# Nanobody variants against a bacterial CdiI immunity protein

The target was a bacterial CdiI immunity protein domain-containing protein.

Target sequence: MKYQPKLSIIRSLLFTYSFENYDDVERELFITSKNINNNKELSELFDGLTKPDFISYEPARRKWYIDTLNHFLSTDEDFESVFHLFDTYFDDEIIDKRQFMHILLECLERYEAEIGEK

Starting nanobody, numbered sequentially rather than by an antibody scheme: EVQLVESGGGVVQPGGSLRLSCAASGFTISSYAMYWYRQAAGIERELIAAITRGGQLYYVDSVKGRFTISRDNSENTMYLQMNSLRAEDTGLYYCARHIDGSTEDSFLPNLIWGQGTLVTVSS

The two are predicted to dock like this:
Amino acid sequence: MKYQPKLSIIRSLLFTYSFENYDDVERELFITSKNINNNKELSELFDGLTKPDFISYEPARRKWYIDTLNHFLSTDEDFESVFHLFDTYFDDEIIDKRQFMHILLECLERYEAEIGEK
Amino acid sequence: EVQLVESGGGVVQPGGSLRLSCAASGFTISSYAMYWYRQAAGIERELIAAITRGGQLYYVDSVKGRFTISRDNSENTMYLQMNSLRAEDTGLYYCARHIDGSTEDSFLPNLIWGQGTLVTVSS
């Protein structure tokens, strides 16, 4: 089945960073410890909290996330709707949402490649 | 090269106050979340307070309303103001910073610590 690119699935992938969780203090401190406007620190955050969820999905869903990011990054999409009314634990405002999504895509592509190597 | 030096500990009576300092060298304190831990004799170190890079504050319930964490970026120093001290607050107080490249699993076990400063609350 071929899924259509959809911005809303990006929010679903980022939900682990949401205030709505009754997460333990260690998770909150980990999230707030990272400067999300620093590419290396953002990748570390995705490795810790996004990767476990991503690798647990079926191959078609993993491809859907990657295809969605590739699609919208090939346009002039600003990703504002992903973050509208979406409260996160991030200690920083996202300065460049397109760059944020480029780093997310790089991370997801790496995770997918690692699965393929196994 | 990264160092944290705690000071300001001492002996106080119950209900008293102390202000602890954590002088940082080898890094800019505002670039890291910073933590205060304490350790009573025979017990593991416990987190008591944190300040994020953006200045968000965290306190455990046992110190809320009595302790205040702050920092002075121009002095590269973090503080812990401790009021209404109790006997159970007795212990070694450490400031800490996370390592570079920490992951969720490696975050708290791999902190960089100071040497500690002793607080004794006794009548």

Every structure and binding outcome here was computed, with no measurement behind it.

## CDR1 and CDR2 around target S33

The first candidate carried A33->V in CDR1, where the binder's alanine rested against target S33. The target was predicted to associate more readily with this variant than with the starting nanobody.

The valine kept that contact and also reached target T32, while binder R53 came to lie against target S33. Its extra methyl groups probably filled a little spare room at the end of the target helix. This candidate became the reference, the design on which further changes were made and against which they were compared.

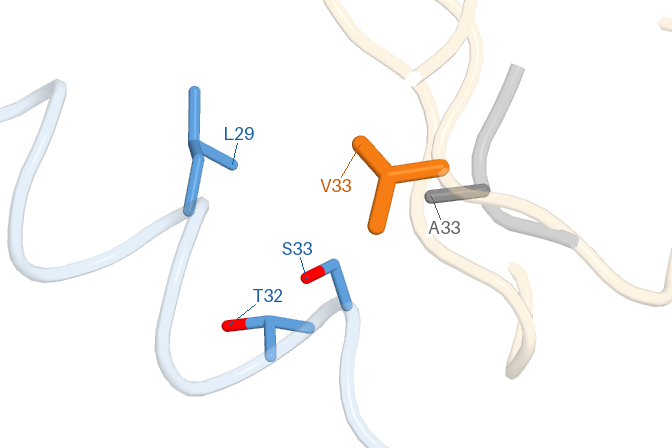
Binder change A33->V beside target L29, T32 and S33, with the old side chain in gray, the new one in orange and target residues in blue. Only one of the repeated predictions is pictured each time, with dashes for its possible hydrogen bonds; the text goes by what most predictions agree on, which may be fewer bonds.

Next came R53->S in CDR2. The arginine hydrogen-bonded to the backbone of target T32 and K34, lay against target S33 and N35, and formed a salt bridge with target D92, while its own backbone bonded to target D91. Set against the reference, the variant's predicted binding was judged far worse.

The modelling gave no reliable placement for the serine variant. Arginine had tied together separate stretches of the target, and serine presumably lacked both the reach and the charge to do so. R53 stayed.

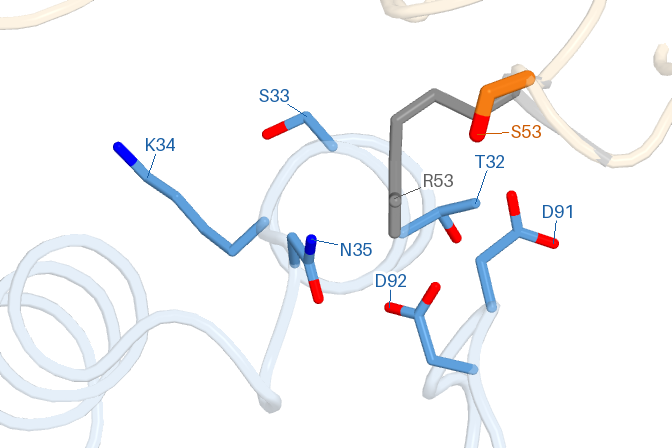
R53->S, laid onto the reference pose, with target T32, K34, N35, D91 and D92.

## Contacts across the binding loops

One candidate combined R53->I with G101->Q, S102->T and F107->E in CDR3. In the reference, binder R53 held its polar network, G101 grazed target K34 and E44, the backbone of S102 bonded to target K34, and F107 covered target E26, L29 and F30. With these four changes, predicted binding suffered badly.

No trustworthy pose emerged, and the loss could not be assigned to any one change. Isoleucine cannot supply arginine's side-chain hydrogen bonds, and a glutamate at 107 would bring negative charge to a largely hydrophobic patch beside target E26, so either could have contributed. None of the four was kept.

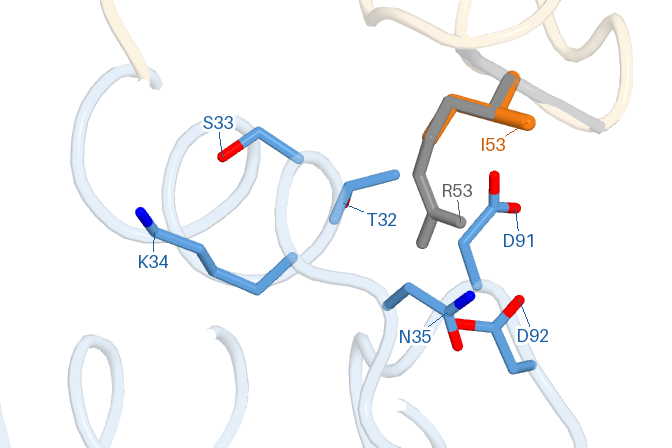
R53->I, laid onto the reference pose, with target T32, K34, N35, D91 and D92.

S102->P was tried alone, at the CDR3 position whose backbone hydrogen-bonded to target K34. Owing to this change, the modelled complex weakened greatly.

The new contacts could not be read with confidence. Proline has no amide hydrogen and restricts the backbone, so it may have disrupted that bond or the shape of the surrounding loop. The reference kept its serine.

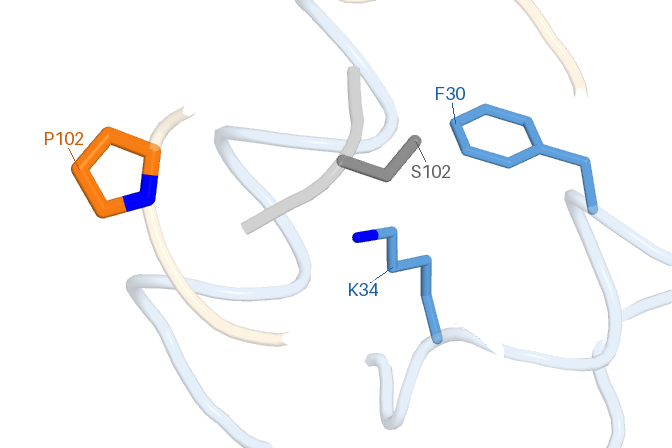
S102->P, laid onto the reference pose, near target F30 and K34.

Another candidate spanned all three loops with Y35->F, A50->L, Q56->D and D105->A. Binder Y35 and A50 both sat against target L29, Q56 only brushed target D91, and D105 paired with target R27 while leaning on target F30. Together the changes made predicted binding much weaker.

Without a dependable pose, several explanations remained open. Leucine might have crowded target L29, aspartate at 56 might have been repelled by target D91, and the tyrosine hydroxyl or the salt bridge from 105 might have been missed. The whole set was dropped.

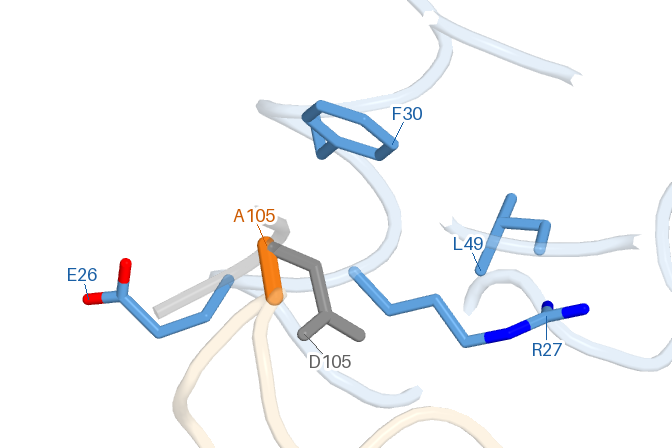
D105->A with target E26, R27, F30 and L49.

## The CDR2 edge at target D91

Q56->R replaced the binder glutamine that made only glancing contact with target D91. This variant was predicted to associate with the target more readily than the reference did.

The arginine formed a salt bridge with target D91 and hydrogen-bonded to the backbone of target Y89 and F90. A loop presenting both a carboxylate and exposed carbonyls suits a long, positively charged hydrogen-bond donor, which probably explained the gain. R56 joined V33 in the reference.

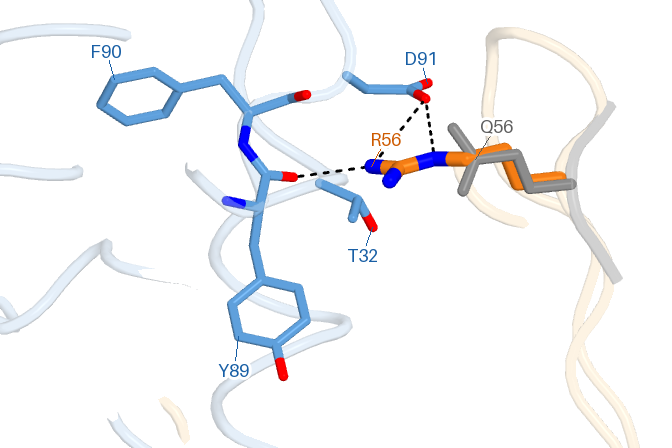
Q56->R with target T32, Y89, F90 and D91.

## CDR3 along the target helices

G101->S, S102->I, T103->Y and S106->V were made together. Binder G101 lay at the fringe of target K34 and E44, S102 made its backbone bond to target K34, T103 rested on target E44 and D47, and S106 skimmed target E26. Compared with the reference, the candidate's computed binding was judged far worse.

Its position on the target was uncertain. Every change added bulk, which the loop may have been unable to absorb, but no single culprit could be identified. The reference was unchanged.

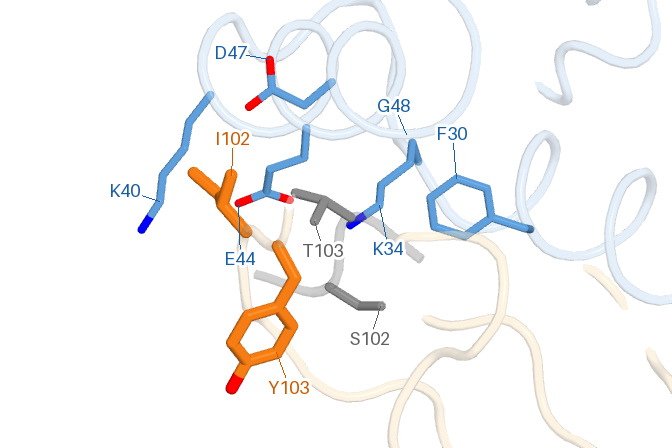
S102->I and T103->Y, laid onto the reference pose, near target F30, K34, E44 and D47.

The next candidate carried only S102->V, again at the residue whose main chain bonded to target K34. Here predicted binding suffered severely.

No convincing pose was obtained, and the old contact did not explain the loss, since valine can make the same backbone bond. Perhaps a side chain branched at the beta carbon fitted poorly with the loop sequence as it then stood. The change was set aside.

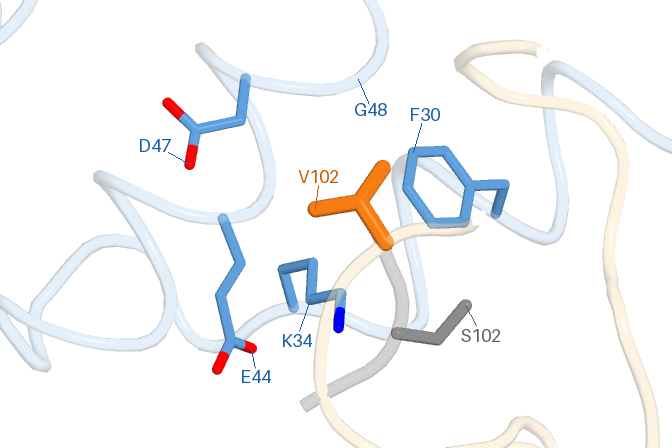
S102->V with target F30, K34, E44, D47 and G48.

T103->H altered the neighbouring binder threonine, which sat against target E44 and D47. With histidine there, the complex was predicted to weaken sharply.

The histidine could not be placed reliably. Those target residues lie about a helical turn apart, and a compact threonine may have nestled against them where a broader ring could not. That would also fit the earlier candidate containing T103->Y. Threonine was retained.

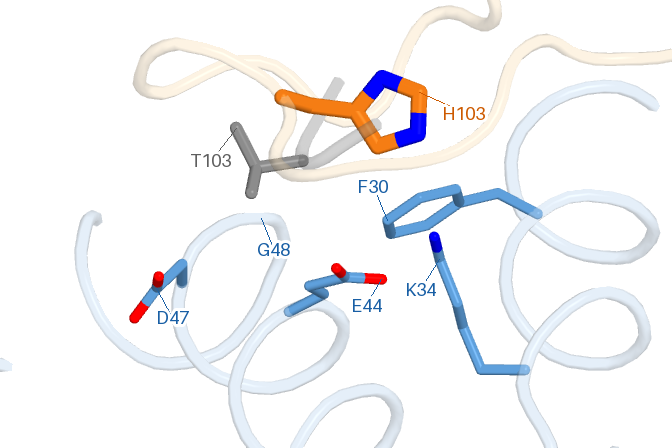
T103->H with target F30, K34, E44, D47 and G48.

F107->L exchanged the binder's aromatic ring, which in this reference lay on target E26 and L29, for a smaller aliphatic group. The change made predicted binding stronger.

Leucine touched the same target residues, and binder D105 lost a packing contact with target R27. These contacts offered no clear reason for the gain, although leucine may have fitted the helix surface more comfortably while keeping the position hydrophobic. L107 was carried forward.

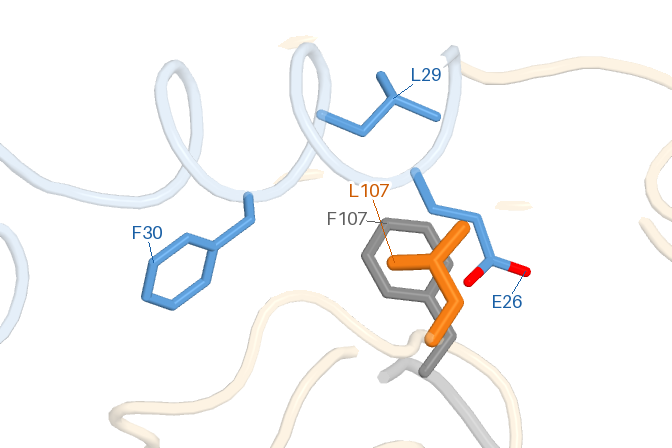
F107->L with target E26, L29 and F30.

S102->V was then made on the reference containing L107, where the serine backbone still bonded to target K34. The variant was predicted to associate far less readily than that reference.

Once more the modelling did not settle on a pose. Whatever disfavored valine in this loop, leucine at 107 had evidently not relieved it, and the candidate was discarded.

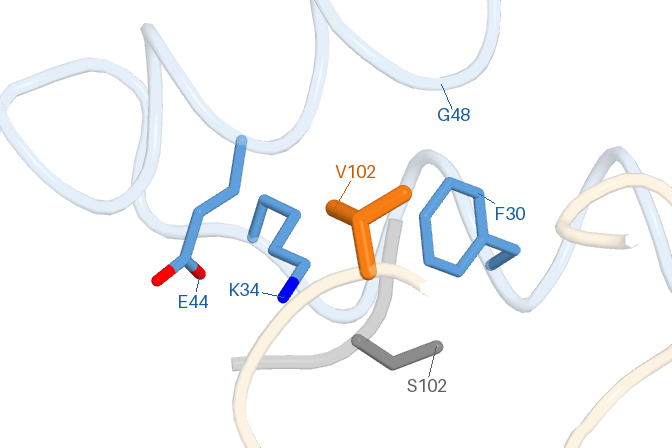
S102->V with target F30, K34, E44 and G48.

## The acidic flanks at target D91 and E26

Back in CDR2, R56->S removed the arginine that paired with target D91 and bonded to the backbone of target Y89. Weighed against the reference, its predicted binding was judged worse.

Serine scarcely reached target D91. Elsewhere, binder A50 lost its contact with target L29, and binder D105 regained its packing against target R27. Since both glutamine and serine ranked below arginine, charge combined with reach seemed to be what counted here. R56 remained.

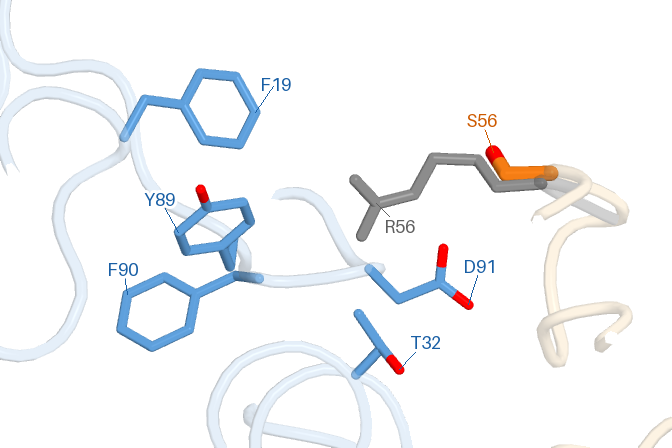
R56->S with target F19, T32, Y89, F90 and D91.

S106->R changed a CDR3 serine that lay just within reach of target E26. Predicted binding was essentially unaffected.

The arginine also made only marginal contact with target E26 and formed no salt bridge. It probably stayed mostly in solvent, where an opposite charge nearby is worth little. The reference stood as it was.

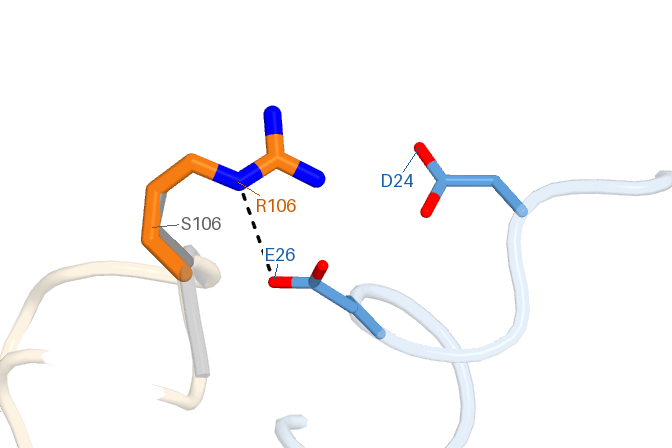
S106->R with target D24 and E26.

## The hydrophobic face at target F30 and L29

S102->V, E104->D, D105->P and S106->R came together in CDR3. Binder S102 had its backbone bond to target K34, while E104 and S106 lightly touched target F30 and E26, respectively. Binder D105 formed a salt bridge with target R27 and lay on target F30 and L49, but also sat near the like charge of target D24. Owing to these changes, the modelled complex strengthened.

V102 kept the backbone bond, and D104 and R106 remained peripheral. P105 rested on target F30 and L49, with both the salt bridge and the like-charge contact gone. Proline may have suited that hydrophobic surface and shaped the loop to accept a valine that had twice fared badly alone. However, neither D105->P nor E104->D was tested separately, so the credit belonged to the combination. All four changes entered the reference.

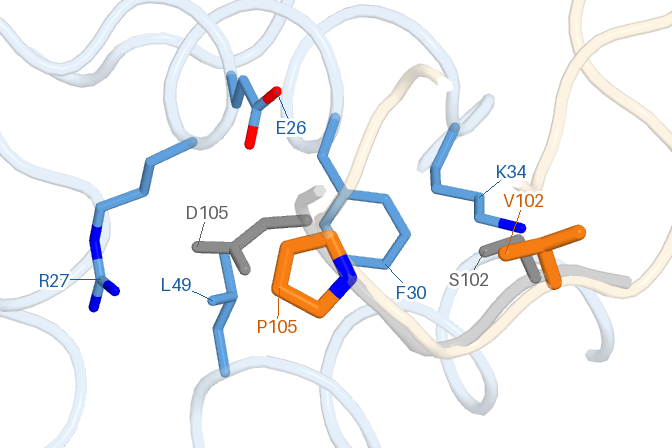
D105->P and S102->V with target E26, R27, F30, K34 and L49.

In CDR1, Y35->W enlarged the binder ring that sat against target L29. This made predicted binding much weaker.

Tryptophan still touched target L29, but the contacts around it shifted. Binder Y58 met target L29, V102 met target F30, and T103 made a main-chain hydrogen bond with the backbone of target G48. Meanwhile binder V33 lost target T32, and L107 lost target E26 and L29. The larger ring probably displaced the binder along the helix, and the new contacts seemingly did not compensate. Y35 was kept.

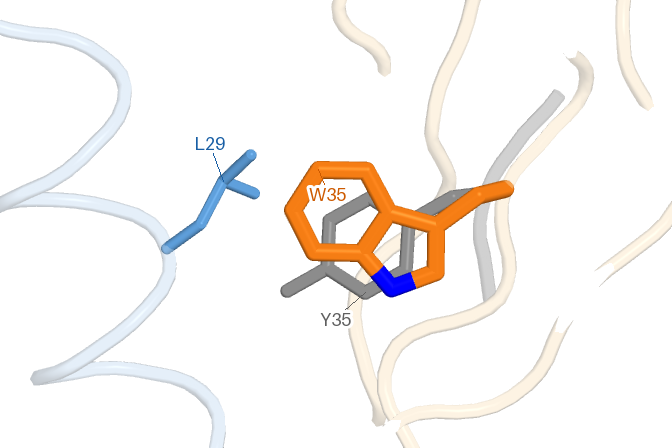
Y35->W with target L29.

## The interface as a whole

The best design overall carried A33->V, Q56->R, S102->V, E104->D, D105->P, S106->R and F107->L. It was predicted to bind far better than the starting nanobody, and its interface was modelled with confidence.

Final sequence: EVQLVESGGGVVQPGGSLRLSCAASGFTISSYVMYWYRQAAGIERELIAAITRGGRLYYVDSVKGRFTISRDNSENTMYLQMNSLRAEDTGLYYCARHIDGVTDPRLLPNLIWGQGTLVTVSS

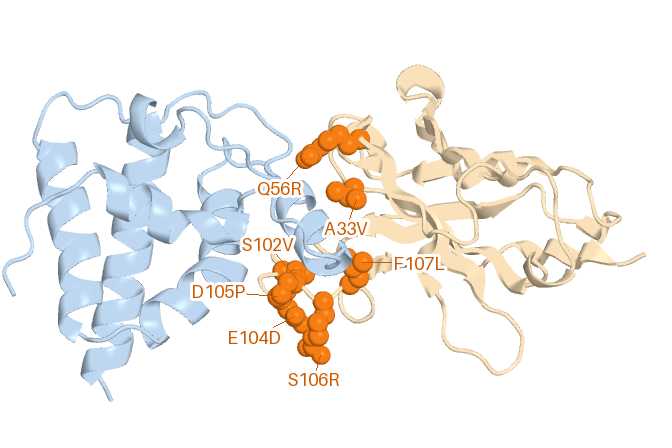
The whole final complex, with the target in pale blue, the binder in pale orange and the side chains that differ from the start as orange spheres.

At the target's acidic loop, the predictions favored long, positively charged side chains: binder R53 paired with target D92 and binder R56 with target D91, and both also bonded to target backbone. Binder T52 and G54 supported them with hydrogen bonds to target D91. Serine in place of either arginine was disfavored, especially at 53, whereas arginine alone at the peripheral position 106 added nothing.

Along the helix bearing target L29, the predictions favored closely fitted, largely hydrophobic groups: binder V33 against target T32 and S33, and binder Y35, A50 and L107 around target L29. Extra size was no general advantage, since leucine outranked phenylalanine at 107 and tryptophan at 35 was strongly disfavored.

In the rest of CDR3, they favored a backbone bond from binder position 102 to target K34, a compact threonine at 103 against target E44 and D47, and, as part of the combined change, P105 on target F30 and L49. They argued against proline at 102, histidine at 103, and valine at 102 without the accompanying changes at 104 to 106.